# Side-chain substitutions in a minibinder against a Deinococcus phosphorylase

The target is a Deinococcus protein annotated as purine or other phosphorylase family 1.

Target sequence, which may be a single domain: MTTDQELNARRDLVAYLAAAHPTLSDMRAIWTAAGGHVSDMPDVGDSPISRWWTVLTRVEAGRLHPERFAQAIHDAHPGDPTAALDTLGWCAR

Starting binder sequence: SEKKEVKEFFAEARKLPIKEAEKLIREKFELIKEIQVGEDRVYKVFKHKETGYVALVRIDKKSDKIMALMISKDEEKVIKFAEKAAEAMRELEQ

In silico complex, binder last:
């Protein structure tokens, strides 16, 4: 168990997502690509940071498949958050 | 491709302690920007000497590891992204 490493990777991933995909439209695209139903998408939170933090919580809770989530992020570019995803155990190809 | 080559370089570099990783990075890349994010976290933007690819690298002193967060040929885009990501991280760490 590496709780500090997981928290650090989660923060890296949220910072990446908030910077790369700051809008609700961007989040909806990734959410649905990951297999999420639009009616279940978290749409609360005043900032991209809080919204993405909530999305990651939903992945941890099993509301999205981690592998599909990681693949959706990879497909949406523009960066490469693979290391953060790997640390969380959310591997895609 | 040249981008895949740069991505594989960072996949290996992130396995190393910061000191060794940055030494290897500096051999092949030029530092073009540094942004302090917090006491133990720095973002550095490096440009690959041979390919011109630009990488945003997060350096975390707590874990003693580096991580490439973005790789692109668009230098201005990477710098702007680095500034946005640094702002987001500062909010997360307060």

Nothing here is measured in a laboratory: the structures are computed, and each effect is judged by how a prediction model rates the interface.

## The salt bridges and the third helix

The first step combines Arg14Leu, in the binder's first helix, with Arg58Tyr, in its third strand, and the variant underperforms the starting design in silico. Originally, binder Arg14 rests on target Ala83 and forms a salt bridge with Asp86, while binder Arg58 lies against target Asp12 and pairs with its charge. Neither replacement is positively charged, which may explain the decline. However, the model cannot place the variant reliably, and the two effects cannot be separated. The starting design remains the incumbent, the best design so far and the basis of the next step.

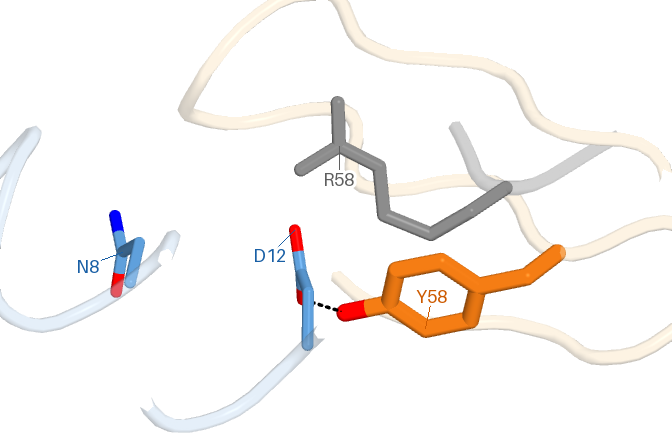
Arg58Tyr beside target Asn8 and Asp12, with the old side chain in gray, the new one in orange and target residues in blue. These views use one predicted model apiece and draw its polar contacts as dashes; the text goes by what most predictions agree on, which may be fewer bonds.

The second step makes Phe81Tyr and Leu92Val, both in the binder's third helix. By the model, this pair is less likely to bind than the incumbent. Binder Phe81 normally sits against target Tyr16, Ala19 and Ala20, and binder Leu92 fills a largely nonpolar patch formed by target Arg11, Val14, Ala15, Ile49 and Trp53. Tyrosine adds a polar hydroxyl and valine shortens the reach of the side chain, but without a dependable pose it is unclear which change matters.

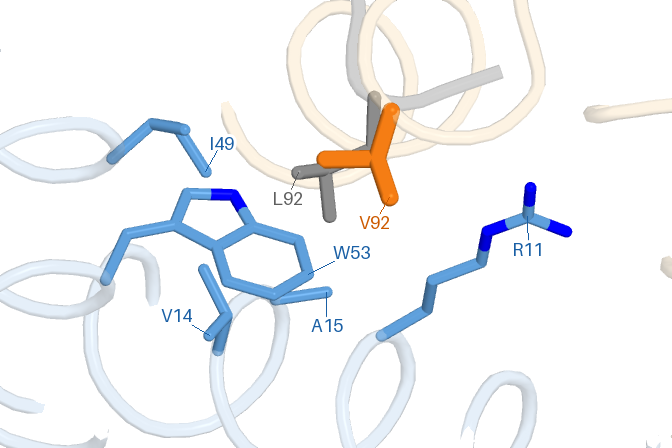
Leu92Val among target Arg11, Val14, Ala15, Ile49 and Trp53.

In the third step, Glu93Leu alone alters the end of the same helix, and the design outperforms the incumbent in silico by a wide margin. The glutamate has no lasting contact with the target, whereas the leucine lies against target Arg11. Binder Lys84 also settles onto target Ala19. Although glutamate might seem the natural partner for arginine, the arginine side chain has a hydrocarbon stem, and leucine plausibly helps by covering it. Leu93 is carried forward.

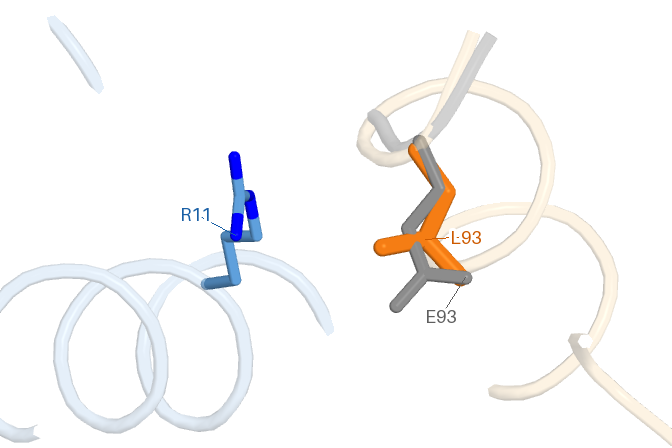
Glu93Leu next to target Arg11.

The fourth step adds Ala85Val and Leu92Val to the third helix, giving a design that is far more likely to bind, by the model. Binder Ala85 only grazes target Ala15 and Ala19, while the larger Val85 rests on Ala19. Binder Val92 keeps target Arg11, Ala15 and Ile49 but gives up Val14 and Trp53. Elsewhere, binder Arg41 gains a hydrogen bond to the backbone of target Asn8, and binder Met67 and Leu69 both reach target Pro81. Binder Lys84 eases away from target Ala19, as does binder Ala88 from target Ile49.

These scattered changes suggest that redistributing bulk along the helix seats the whole binder better, although neither valine can be credited separately. Both join Leu93 in the new incumbent.

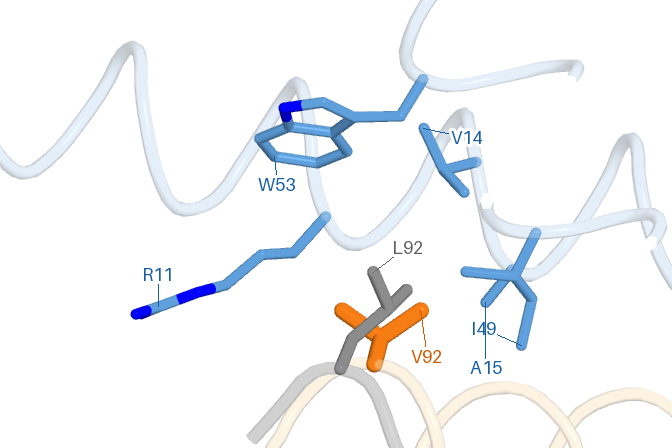
Leu92Val with target Arg11, Val14, Ala15, Ile49 and Trp53 around it.

## Around target Asn8, Arg11 and Ile49

Arg41His, in the binder's second strand, and Lys84Met, in its third helix, make up the fifth step, which underperforms in silico. Arg41 donates hydrogen bonds to target Asn8, including its backbone, and forms a salt bridge with target Asp12. The shorter, mostly neutral histidine keeps a bond to Asn8 but loses the backbone bond and the bridge. Binder Met84 makes closer contact with target Ala19 than lysine does, while binder Leu69 leaves target Pro81. The added nonpolar contact apparently does not repay these losses.

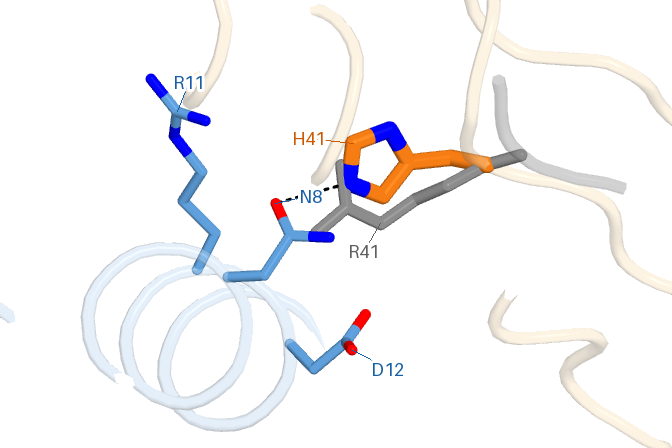
Arg41His near target Asn8, Arg11 and Asp12.

With Glu91Ile and Val92Ala, neighbours in the third helix, the sixth step leaves the binder much less likely to bind, by the model. Isoleucine lies on target Ile49 just as glutamate does, but alanine only brushes target Arg11 and Ile49, where valine covers these and Ala15. The salt bridge from binder Arg14 to target Asp86 disappears, along with the contacts of binder Met67 with target Asp12 and Pro81. A methyl group is probably too small for the patch, though Ile91 may contribute.

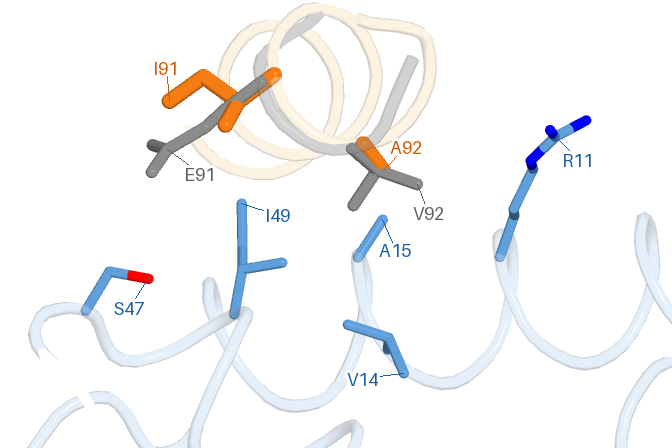
Val92Ala and Glu91Ile facing target Arg11, Val14, Ala15, Ser47 and Ile49.

The seventh step pairs Val92Ala with Lys62Leu, in a binder loop, and greatly underperforms the incumbent in silico. Lysine and leucine alike are only at the edge of contact with target Asn8. Binder Ala92 again scarcely reaches target Arg11 and Ile49, and binder Met67 withdraws from target Asp12, Pro81 and Ala84. Two large declines that share Val92Ala point to an underfilled patch, even though that substitution is not tested alone.

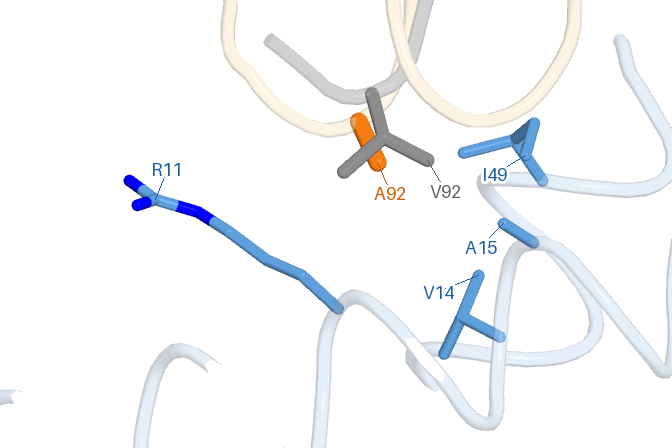
Val92Ala opposite target Arg11, Val14, Ala15 and Ile49.

The eighth step introduces Arg14Ser in the first helix and the reversion Leu93Glu in the third. The model finds the result far less likely to bind. Serine loses the arginine's contacts with target Ala83 and Asp86, and glutamate only skims target Arg11. Binder Arg41 also loses its bond to the backbone of target Asn8, and binder Met67 parts from target Asp12 and Pro81. Given the third step, removal of Leu93 is the likelier cause, but this pair alone cannot establish that.

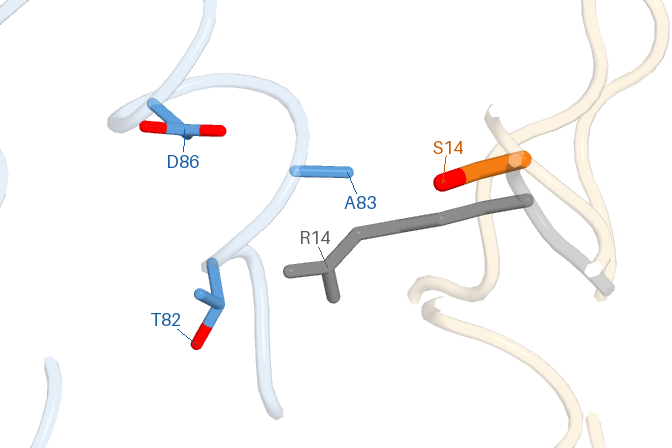
Arg14Ser beside target Thr82, Ala83 and Asp86.

In the ninth step, Arg41Leu in the second strand accompanies Phe81Tyr in the third helix, and the design underperforms severely in silico. No trustworthy pose emerges, so any explanation rests on the incumbent's contacts. A leucine side chain can neither hydrogen bond to target Asn8 nor pair with target Asp12, and the tyrosine hydroxyl may be poorly accommodated by target Tyr16, Ala19 and Ala20. Either change, or both, could be responsible.

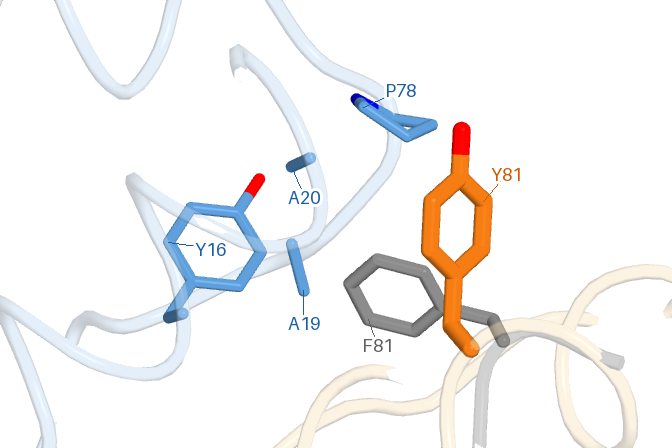
Phe81Tyr with target Tyr16, Ala19, Ala20 and Pro78.

Lys77Ala and Leu93Met, toward opposite ends of the third helix, form the tenth step and make binding less likely, by the model. Alanine removes a marginal contact with target Pro78, and methionine does not stay on target Arg11 as leucine does. Binder Val92 gains target Val14, while binder Leu69 loses target Pro81. Hydrophobicity alone may be insufficient at binder position 93, where the more flexible methionine could settle less readily, although Lys77Ala confounds the comparison.

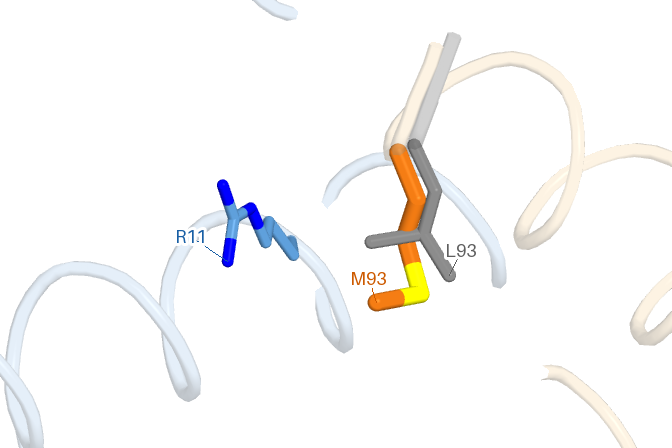
Leu93Met next to target Arg11.

## The loop at position 62 and helix positions 89 and 91

The eleventh step is the single loop substitution Lys62Glu, which underperforms the incumbent in silico. The glutamate forms a hydrogen bond with target Asn8, a residue that the lysine hardly reaches. At the same time, binder Met67 loses target Asp12, Pro81 and Ala84. The new bond seems to come at the expense of packing elsewhere, so gaining a hydrogen bond need not improve an interface as a whole.

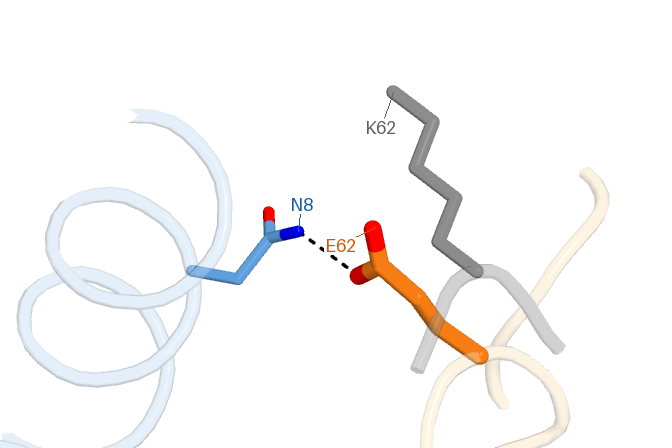
Lys62Glu near target Asn8.

Met89Leu, in the third helix, is the twelfth step. This design is less likely to bind, by the model. Methionine extends across target Arg11, Asp12 and Ala15, whereas the branched leucine misses Asp12. Binder Arg41 loses a hydrogen bond to target Asn8, and binder Met67 shifts from target Asp12 and Pro81 to Asp80 and Thr82. Even this conservative exchange appears to disturb the arrangement around target Asp12.

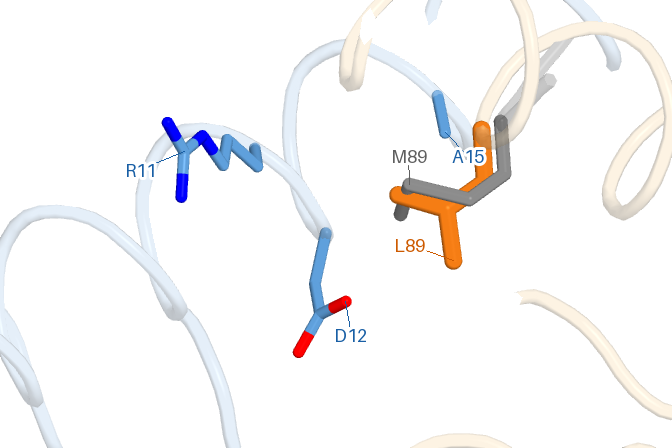
Met89Leu against target Arg11, Asp12 and Ala15.

The thirteenth step places an aromatic ring at the same site with Met89Tyr, and it too underperforms in silico. Tyrosine retains target Arg11 and Ala15 but not Asp12. Binder Arg41 loses its hydrogen bonding to target Asn8, and binder Met67 again trades target Asp12 for Asp80 and Thr82. Since a larger residue does not restore the contact, methionine's slender, flexible shape probably matters more than its volume.

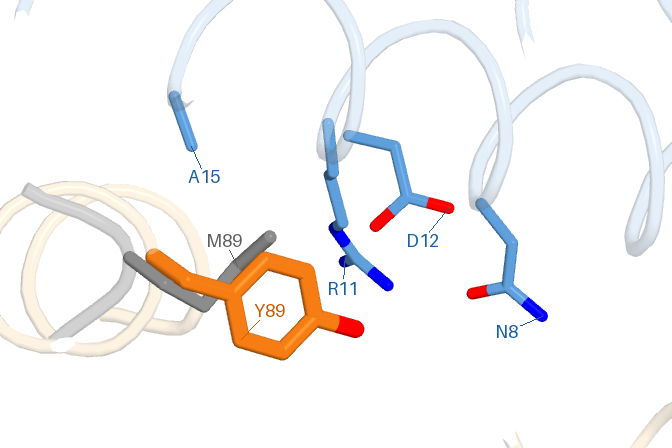
Met89Tyr among target Asn8, Arg11, Asp12 and Ala15.

In the fourteenth step, Glu91Pro, late in the third helix, makes the design much less likely to bind, by the model. The glutamate lies against target Ile49, but the proline variant cannot be positioned with confidence. Proline lacks the backbone amide hydrogen that helical bonding requires, so it may distort the turn that presents binder Val92 and Leu93 to the target.

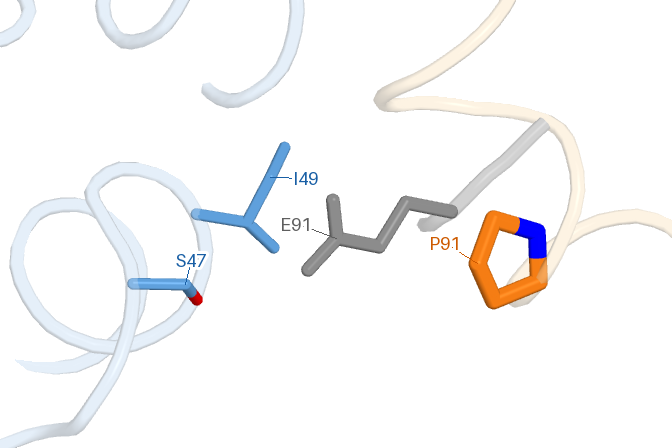
Glu91Pro beside target Ser47 and Ile49.

## The fourth strand and the first and third helices

The fifteenth step combines Leu69His, in the fourth strand, with Phe81Val, in the third helix, and underperforms in silico. Binder His69 keeps the backbone-to-backbone hydrogen bond with target Asp80, which needs no particular side chain, but leans on target Tyr16 instead of Pro81. Binder Val81 only grazes target Ala19, where phenylalanine spans Tyr16, Ala19 and Ala20. Binder Lys84 and Ala88 regain target Ala19 and Ile49, respectively. Loss of the broad aromatic surface is a plausible cause, though the histidine may share responsibility.

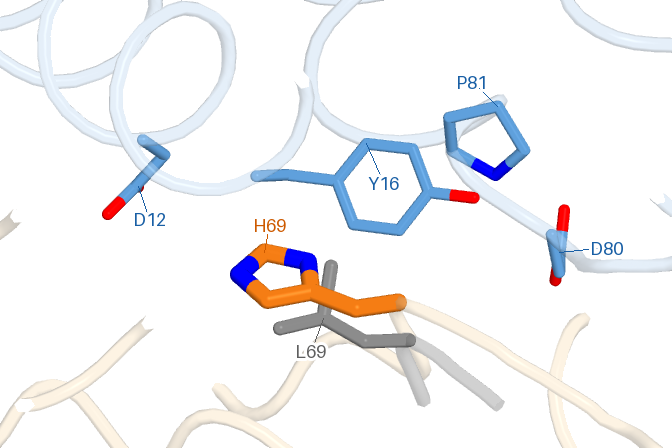
Leu69His with target Asp12, Tyr16, Asp80 and Pro81.

Arg14Ser is made on its own in the sixteenth step, and by the model the design is about as likely to bind as the incumbent. This first-helix position loses both its contact with target Ala83 and its salt bridge with Asp86, perhaps at little cost because water competes well for surface charges. The result implies that the large decline in the eighth step comes mainly from Leu93Glu. The incumbent keeps its arginine.

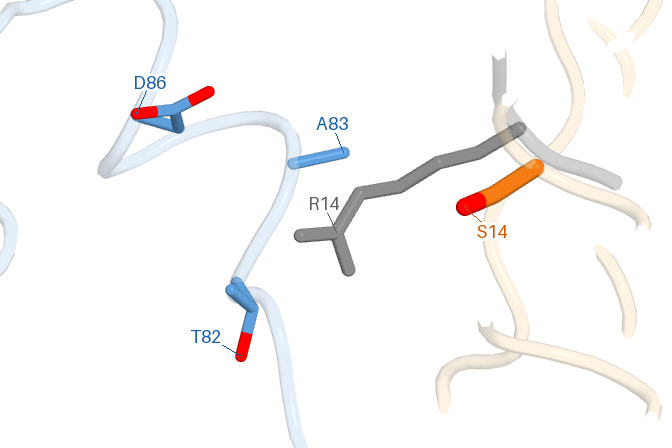
Arg14Ser opposite target Thr82, Ala83 and Asp86.

The seventeenth step makes Lys84Tyr and Leu93Glu in the third helix. In silico, the variant underperforms by a large margin. Tyrosine, like lysine, makes only glancing contact with target Ala19, while glutamate gives up the leucine's close fit against target Arg11. An effect of the tyrosine cannot be excluded, but the result agrees with the earlier evidence for leucine at binder position 93.

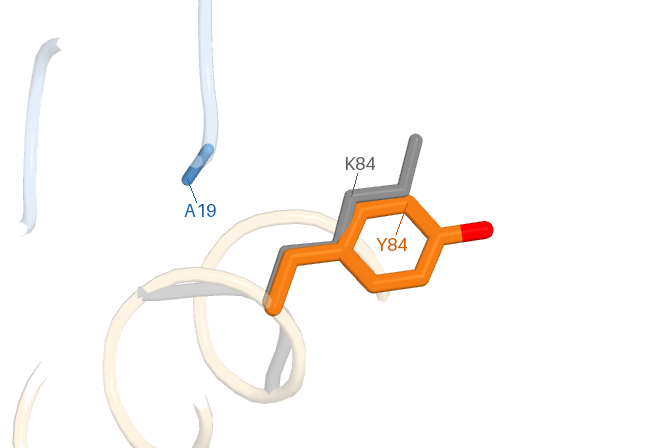
Lys84Tyr near target Ala19.

Arg14Ser in the first helix and Lys62Asn in the loop constitute the eighteenth step, which performs about level with the incumbent in silico. Serine again has no persistent target contact, and asparagine stays on the fringe of target Asn8, as lysine does. Neither positive charge therefore seems necessary, which suggests that the cost of Lys62Glu comes from introducing glutamate rather than removing lysine. Neither substitution is carried forward.

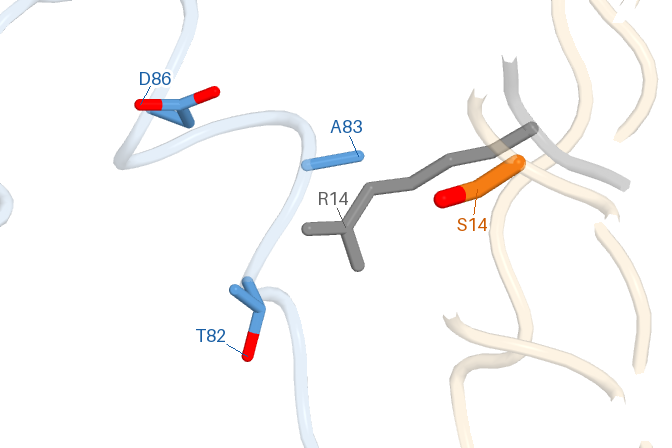
Arg14Ser with target Thr82, Ala83 and Asp86 nearby.

The nineteenth step, Met89Ile in the third helix, yields a design far less likely to bind, by the model. Methionine's contacts with target Arg11, Asp12 and Ala15 cannot be compared with new ones, because the variant has no reliable pose. Isoleucine branches close to the backbone and may crowd a site suited to an unbranched chain, a reading consistent with the leucine and tyrosine variants.

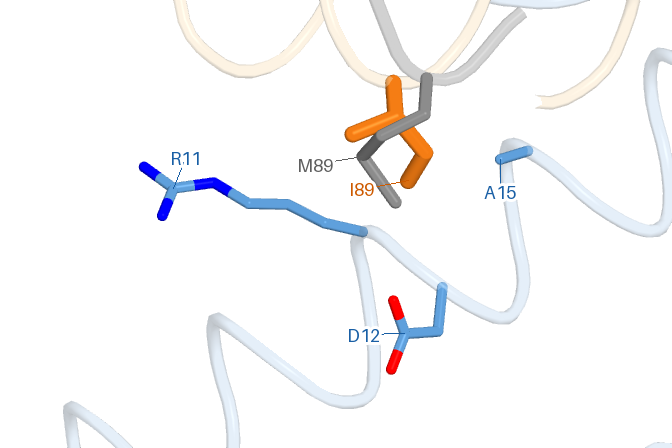
Met89Ile facing target Arg11, Asp12 and Ala15.

## The interface as a whole

The best design overall is the incumbent from the fourth step, carrying Ala85Val, Leu92Val and Glu93Leu. It far outperforms the starting design in silico, and its interface is predicted with confidence.

Final binder sequence: SEKKEVKEFFAEARKLPIKEAEKLIREKFELIKEIQVGEDRVYKVFKHKETGYVALVRIDKKSDKIMALMISKDEEKVIKFAEKVAEAMREVLQ

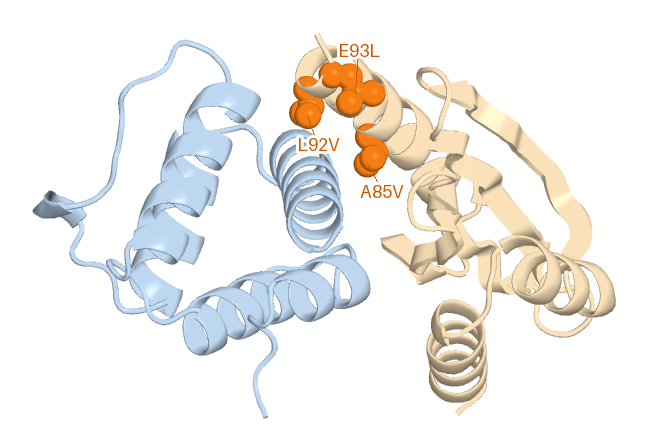
The whole final complex, with the target in pale blue, the binder in pale orange and the side chains that differ from the start as orange spheres.

The predictions favor a binder whose third helix presents a closely fitted nonpolar face to the target helix spanning Arg11 to Ala20, and to target Ile49. The clearest preferences are for leucine at binder position 93, against target Arg11, and for unbranched methionine at binder position 89, across target Arg11, Asp12 and Ala15. Valines at binder positions 85 and 92 are favored as a pair. Phenylalanine appears to suit binder position 81, though that evidence comes only from combined substitutions.

On the binder's strands, the favored designs keep Arg41 and Arg58 paired with target Asp12, with Arg41 also bonded to target Asn8. They retain nonpolar Met67 and Leu69 against target Pro81, and a backbone bond from binder Leu69 to target Asp80. None of these strand positions is tested in isolation. Binder position 14 tolerates serine, and alongside it position 62 tolerates asparagine.

In the binder, the predictions disfavor glutamate at 93 or 62, proline at 91, and branched or aromatic residues at 89. With less certainty, they also argue against alanine at 92, methionine at 93, tyrosine or valine at 81, and replacing the arginines that face target Asp12.